The starting design was a 63-residue minibinder of four helices, directed against a winged helix DNA-binding protein from an unclassified Oscillospiraceae bacterium. All structures and binding effects described here were computed, not measured.

Target sequence: MEMGARGALVEFNRICKENNEIYHGVTRALGLTDCAFWILYTLRESEGEYTQRDLCAVLCEPKQTVNSALKKLEQEGLLELRPMSDKRSKRVHLTVRGRHLASQTVDLVLEAEYDSIGELSAKEQSNLLYLYKKYTRLLAFHMGKLTEALEEEKEKKKHED

Starting design: MTLPEFIRSLADEADDDPREAFLIALRRAAREDPDEDDDLAIRYVFSVMRRRGPRFLRRIFRR

Predicted complex (target, then binder):
Amino acid sequence: MEMGARGALVEFNRICKENNEIYHGVTRALGLTDCAFWILYTLRESEGEYTQRDLCAVLCEPKQTVNSALKKLEQEGLLELRPMSDKRSKRVHLTVRGRHLASQTVDLVLEAEYDSIGELSAKEQSNLLYLYKKYTRLLAFHMGKLTEALEEEKEKKKHED
Amino acid sequence: MTLPEFIRSLADEADDDPREAFLIALRRAAREDPDEDDDLAIRYVFSVMRRRGPRFLRRIFRR
């Protein structure tokens, strides 16, 4: 059953696990916690202005986890949390030291990612993106239906209690 | 609307609960007729799944 749906799913999950372990190994080698790494990665990957709140949403991480990592990075002089006059959340701004650290850590990872996908042919890149997007849509569809069903069961139990 | 603006709207709707924000995005992405390449819910779900992997789903659905 090497190419059946069950076998394909097992192999896909194995590959995803290996990919996650590659990143864990790299973040450990860089001397960063996972949360700190992904905060810096997010700030360097795009040019958007990020608040603490934005980072929680982008990273899909609890507020306490992200805020603790941001405070630690601020204490190390790597970023500043700048108040906004009419906003509840503070802007996150890399210091000169923070930009230098990023250039020696997360920027190297971004370059390695770019080099990795760049070794695929244009056709292979297109196929990868197409299939990954297609699978993501199918997964979201079926998990969305599961979520609806679970919420309906929760409401029924609430009513019966 | 931009992806960051969309993510902010998810956070508002979810009252800053990241698990709820992801579940809202899944429900939007699960619309009967999702066909646009610039579907922001799909882009958000894809970015989280790429970064977190399948173990993230187990955490989401265990609660």

The binder's first helix lay along target R53, D54, A57 and V58, where binder R8, D12 and D16 formed salt bridges. Its second and third helices spanned the target's C60 loop and the helix running from Y132 to T147, and its fourth reached target M143 and L146. Each variant was compared with the baseline, the best design up to that point, and substitutions always refer to the binder.

The first variant, F46I, registered a rise in predicted affinity. In the third helix, phenylalanine had rested against target Y132 and T136; isoleucine kept both and added K133, which binder I42 now also touched. A compact, branched hydrocarbon may fit this helical surface better than a flat ring. F46I entered the baseline.

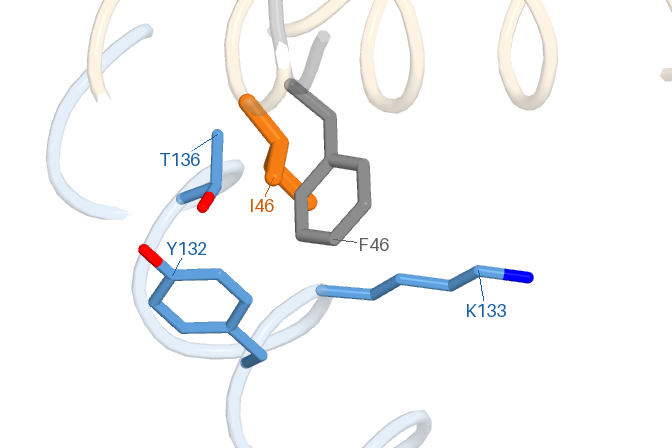
F46I beside target Y132, K133 and T136, with the old side chain in gray, the new in orange and target residues in blue. Throughout, dashed lines are the polar contacts of just the one model drawn; the text follows the consensus of the predictions, so the two can differ.

Were the binder to take on V45T, I46M and F56L, the predicted result would be a loss of binding. The new side chains kept their predecessors' partners: target T136 for position 45, Y132, K133 and T136 for 46, and C60 for 56. Binder I7 and I42 lost some packing, but the contacts singled out no culprit.

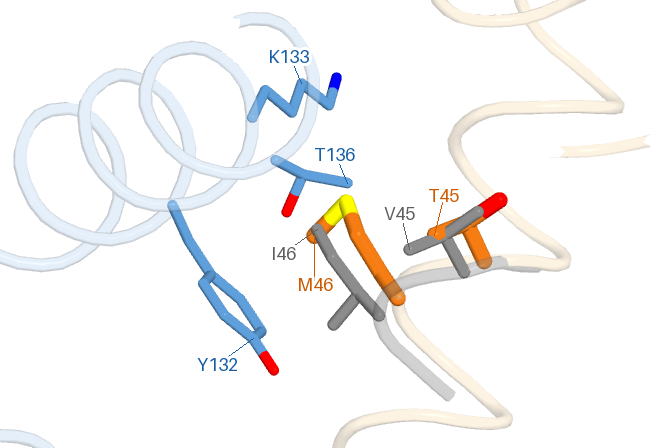
I46M and V45T with target Y132, K133 and T136.

After R50N, the binder was predicted to bind more loosely. Asparagine preserved this third-helix position's contact with target Y132 and even added a hydrogen bond to it, while binder V45 left target T136. The new bond perhaps could not make up for arginine's reach and charge, which had allowed a salt bridge to target E113 in the starting design.

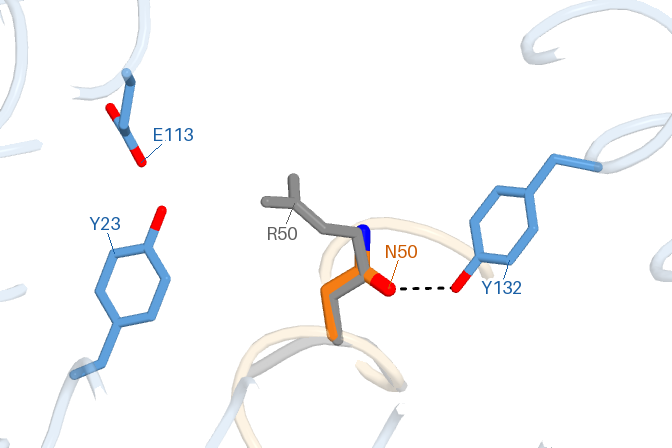
R50N with target Y23, E113 and Y132.

The modelled interaction of the P54N variant lost strength against the baseline. In the loop before the fourth helix, proline had only grazed target N20, and asparagine did no more than graze N13 and N20. Such faint contacts explained little; proline may have mattered by restraining the loop.

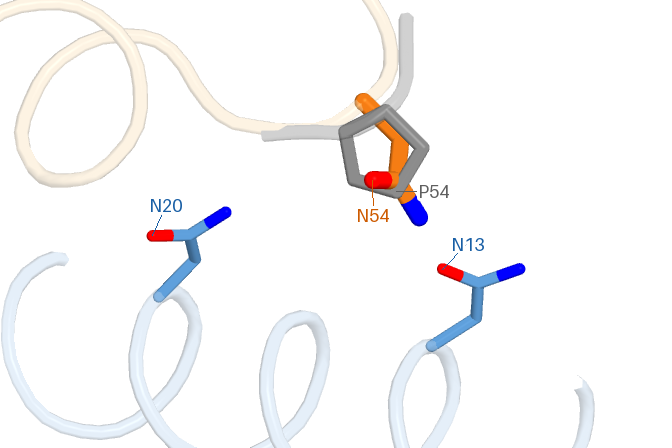
P54N near target N13 and N20.

The combination of I7V, A30L and V45M showed a fall in predicted affinity. The shorter V7 kept target V58 but exchanged A57 for D54. L30, in the second helix, added target G144 to A140 and F141, and M45 moved from target T136 to A140. Crowding around A140 was one possible cost, though no substitution was tested separately.

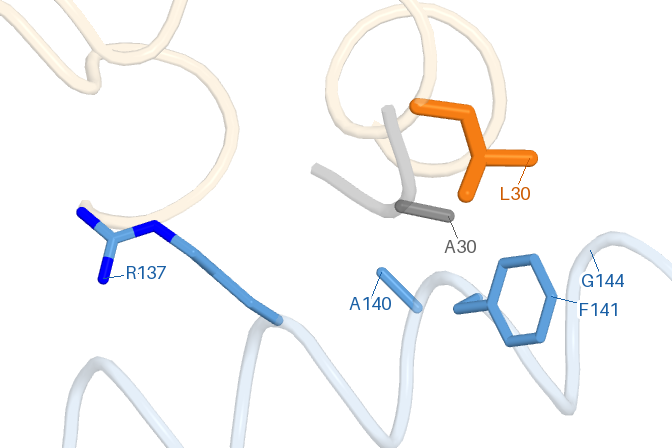
A30L with target R137, A140, F141 and G144.

With R8G, the expected result was weaker binding. Arginine in the first helix had lain against target D54 and formed a salt bridge with it, whereas glycine merely brushed R53 and D54. The loss plausibly reflected both the missing charge pair and glycine's poor ability to support a helix.

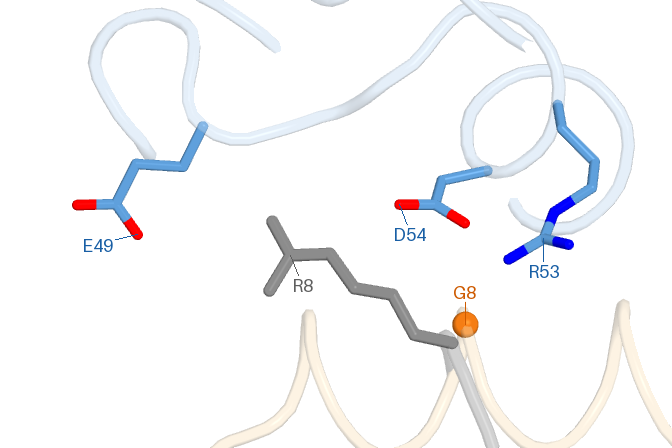
R8G near target E49, R53 and D54.

After D16N, P18A and P54T, the binder was expected to bind far more loosely. N16, in the first loop, still touched target R53 but lacked the charge for a salt bridge. A18 retained target C60 and E61, and T54 gained a hydrogen bond to target N13. Losing a charge pair and two rigid prolines together may have outweighed that gain.

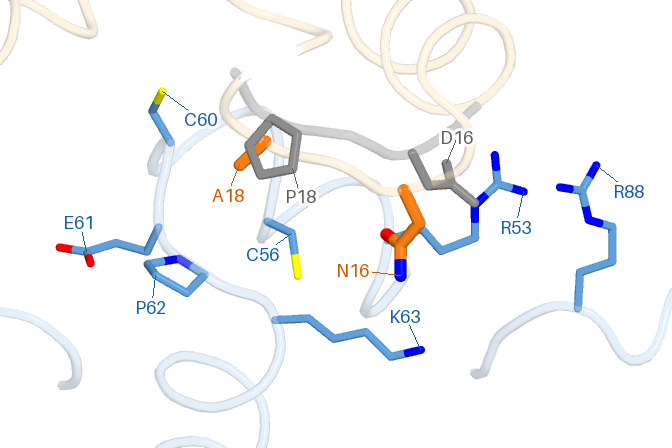
P18A and D16N with target R53, C60, E61 and neighboring residues.

The I46T variant made a weaker predicted interaction than the baseline. Threonine held on to target Y132 but lost K133 and T136, and binder I42 and V45 lost their respective contacts with those same residues. Since threonine is also branched, the position apparently needed isoleucine's length and nonpolar surface as well as its shape.

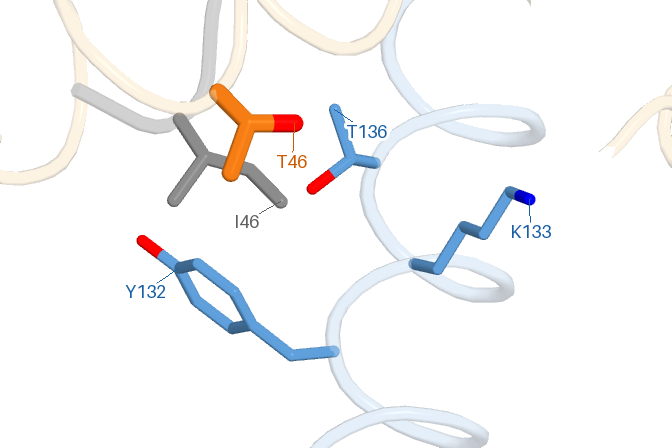
I46T with target Y132, K133 and T136.

For A11L, V45A and R52L together, predicted affinity dropped sharply. L11 pressed against target R53 and A57, which alanine had hardly reached, while binder I7 lost A57 and V58. A45 largely withdrew from target T136. L52, at the end of the third helix, touched target C60 but could supply neither arginine's hydrogen bond to that backbone nor its salt bridge to target E61. Any of these changes could have contributed.

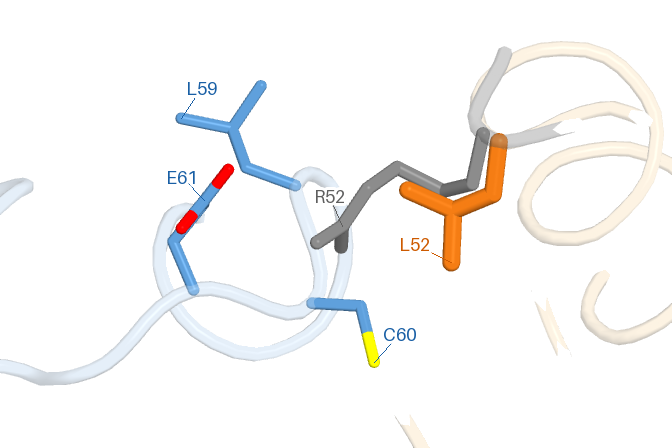
R52L with target L59, C60 and E61.

Were the binder to adopt A11R, D12N and F22L, a large loss of binding would be expected. R11 gained a salt bridge with target D54 but brought positive charge close to target R53, just as N12 gave up the salt bridge to R53. L22 made firmer contact with target C60 than phenylalanine had. The less favorable charge arrangement around R53 seemed the likeliest explanation.

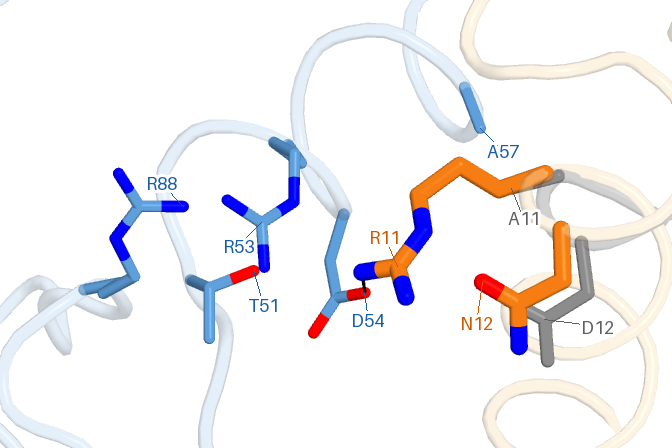
A11R and D12N with target R53, D54, A57 and their neighbors.

After R63Y, the binder was predicted to bind about as before. The terminal arginine had only skimmed target K154, and tyrosine found no lasting partner, as might be expected of a position outside the main interface. The substitution was not carried forward.

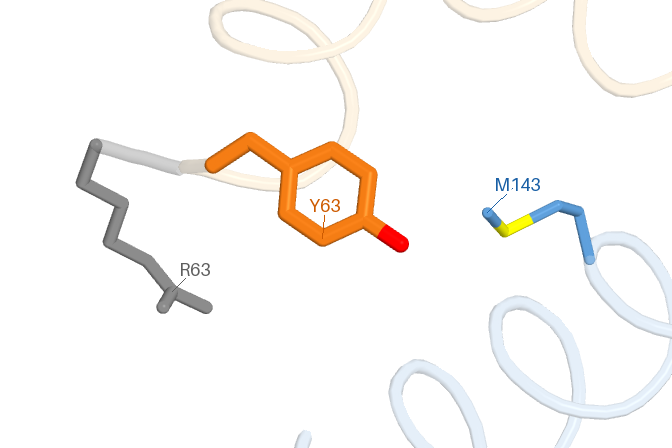
R63Y near target M143, with the old binder laid onto the new pose.

The computed interaction of the R52V variant lost strength. Valine lay only loosely near target N20, and both the hydrogen bond to the target C60 backbone and the salt bridge to E61 disappeared. Made alone, this substitution supported the inference that the target's loop favored a long, positively charged partner, which leucine had not provided either.

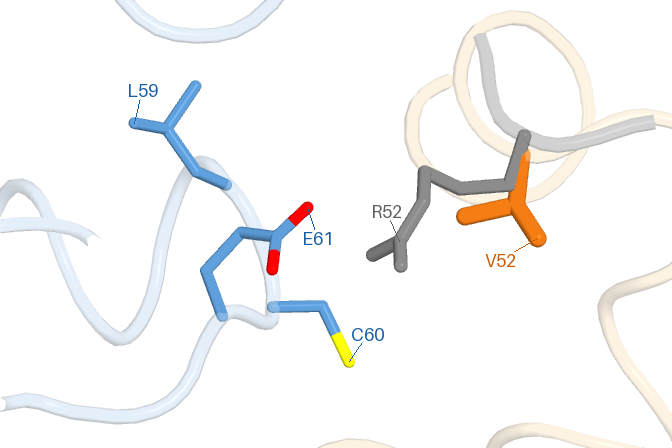
R52V with target L59, C60 and E61.

With F22W, V45L and F61L, predicted affinity went down. W22 remained as marginal to target C60 as phenylalanine had been, and L45 kept target T136. The clearest change was in the fourth helix, where F61 had covered target M143, L146 and T147 and the smaller leucine scarcely reached them. That patch may need a large ring, although F61L was not isolated.

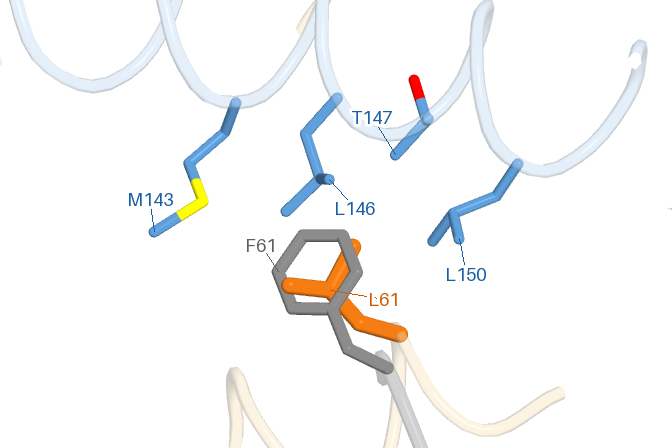
F61L with target M143, L146, T147 and L150.

Were the binder to take on P4L, the predicted result would be an improvement in binding. Near the start of the first helix, proline had made only glancing contact with target Y50. Leucine settled against both Y50 and D54, probably extending the buried surface at this edge of the interface. P4L joined F46I in the baseline.

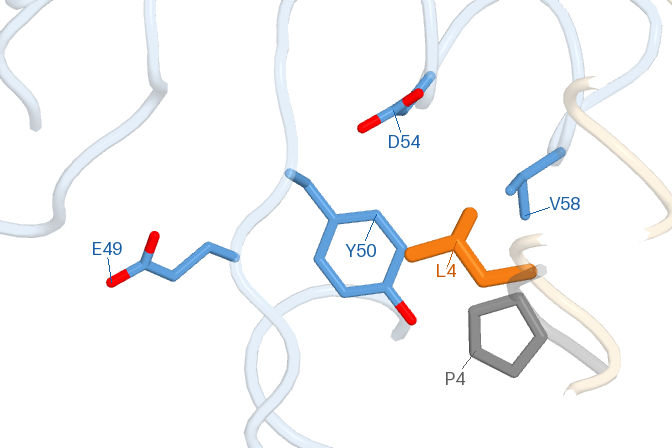
P4L with target E49, Y50, D54 and V58.

After V48G, G53K and P54S, the binder was predicted to bind much more loosely. G48 lost valine's contact with target C60 and S54 lost proline's with target K17, although K53 reached target N20. The pose shifted, and binder R50, R51 and R52 gave up contacts with target N20, L59 and C60, respectively. Reworking the helix end and its loop together may have unsettled the whole segment.

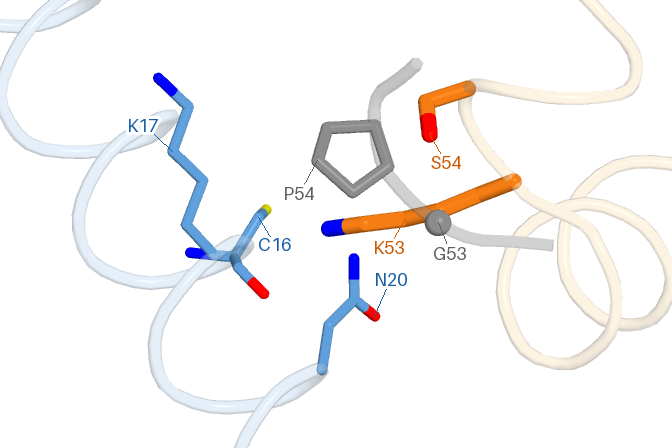
G53K and P54S with target C16, K17 and N20.

The variant bearing D38S, Y44F and R51I gained predicted strength over the baseline. Position 38 had no stable target contact before or after. F44 lost tyrosine's hydrogen bond to the target A57 backbone, and I51 lost arginine's to the V58 backbone while staying against target W38 and L59. Binder R50 now also lay against W38. Isoleucine may suit that hydrophobic site better than a charged residue, but the credit could not be divided, and all three substitutions were retained.

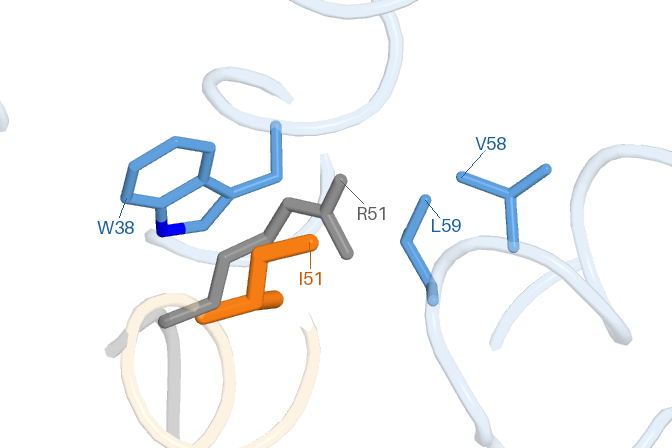
R51I with target W38, V58 and L59.

For P18Y, L26W and V45N, predicted affinity fell steeply. The original residues had touched target C60 and E61, A140, and T136, respectively. The variant could not be placed reliably on the target, so its contacts were unknown. Two bulky rings and a polar amide may simply have been too much for sites fitted by smaller nonpolar residues.

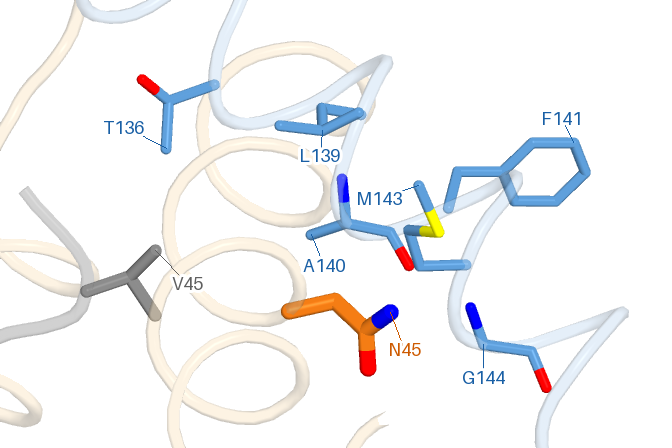
V45N with target T136, L139, A140 and their neighbors, the variant laid onto the earlier design's pose.

The best design overall carried P4L, D38S, Y44F, F46I and R51I. It was predicted to bind far better than the starting design, with a confidently modelled interface.

Final design: MTLLEFIRSLADEADDDPREAFLIALRRAAREDPDEDSDLAIRFVISVMRIRGPRFLRRIFRR

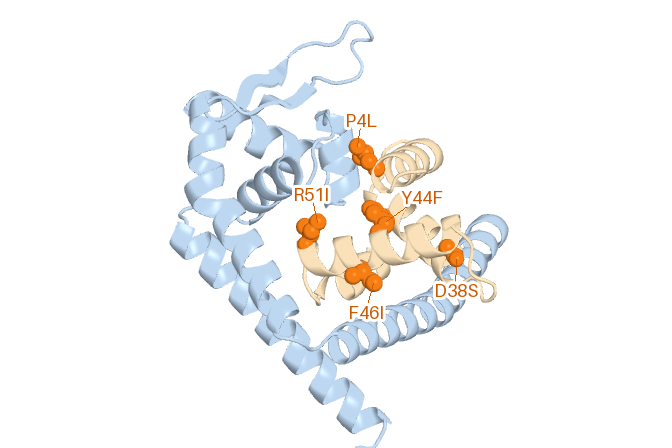
The whole final complex, with the target in pale blue, the binder in pale orange and side chains that differ from the start as orange spheres.

For this target, the predictions favored fitted nonpolar side chains supported by complementary charges. Single substitutions gave the firmest evidence: leucine at binder position 4 against target Y50, isoleucine at 46 against Y132 and T136, and proline at 54 in the loop. They also favored arginine at binder positions 8, 50 and 52, which in the final model paired with target D54, E113 and E61, respectively.

Combined variants suggested, less certainly, acidic residues at binder positions 12 and 16 facing target R53, isoleucine at 51 against W38 and L59, valine at 45 and 48 against T136 and C60, and phenylalanine at 61 over M143 and L146. The predictions argued against removing those salt bridges, placing positive charge beside target R53, putting glycine into the contacting helices, or adding bulk near target A140. A new hydrogen bond was not in itself enough to improve predicted binding.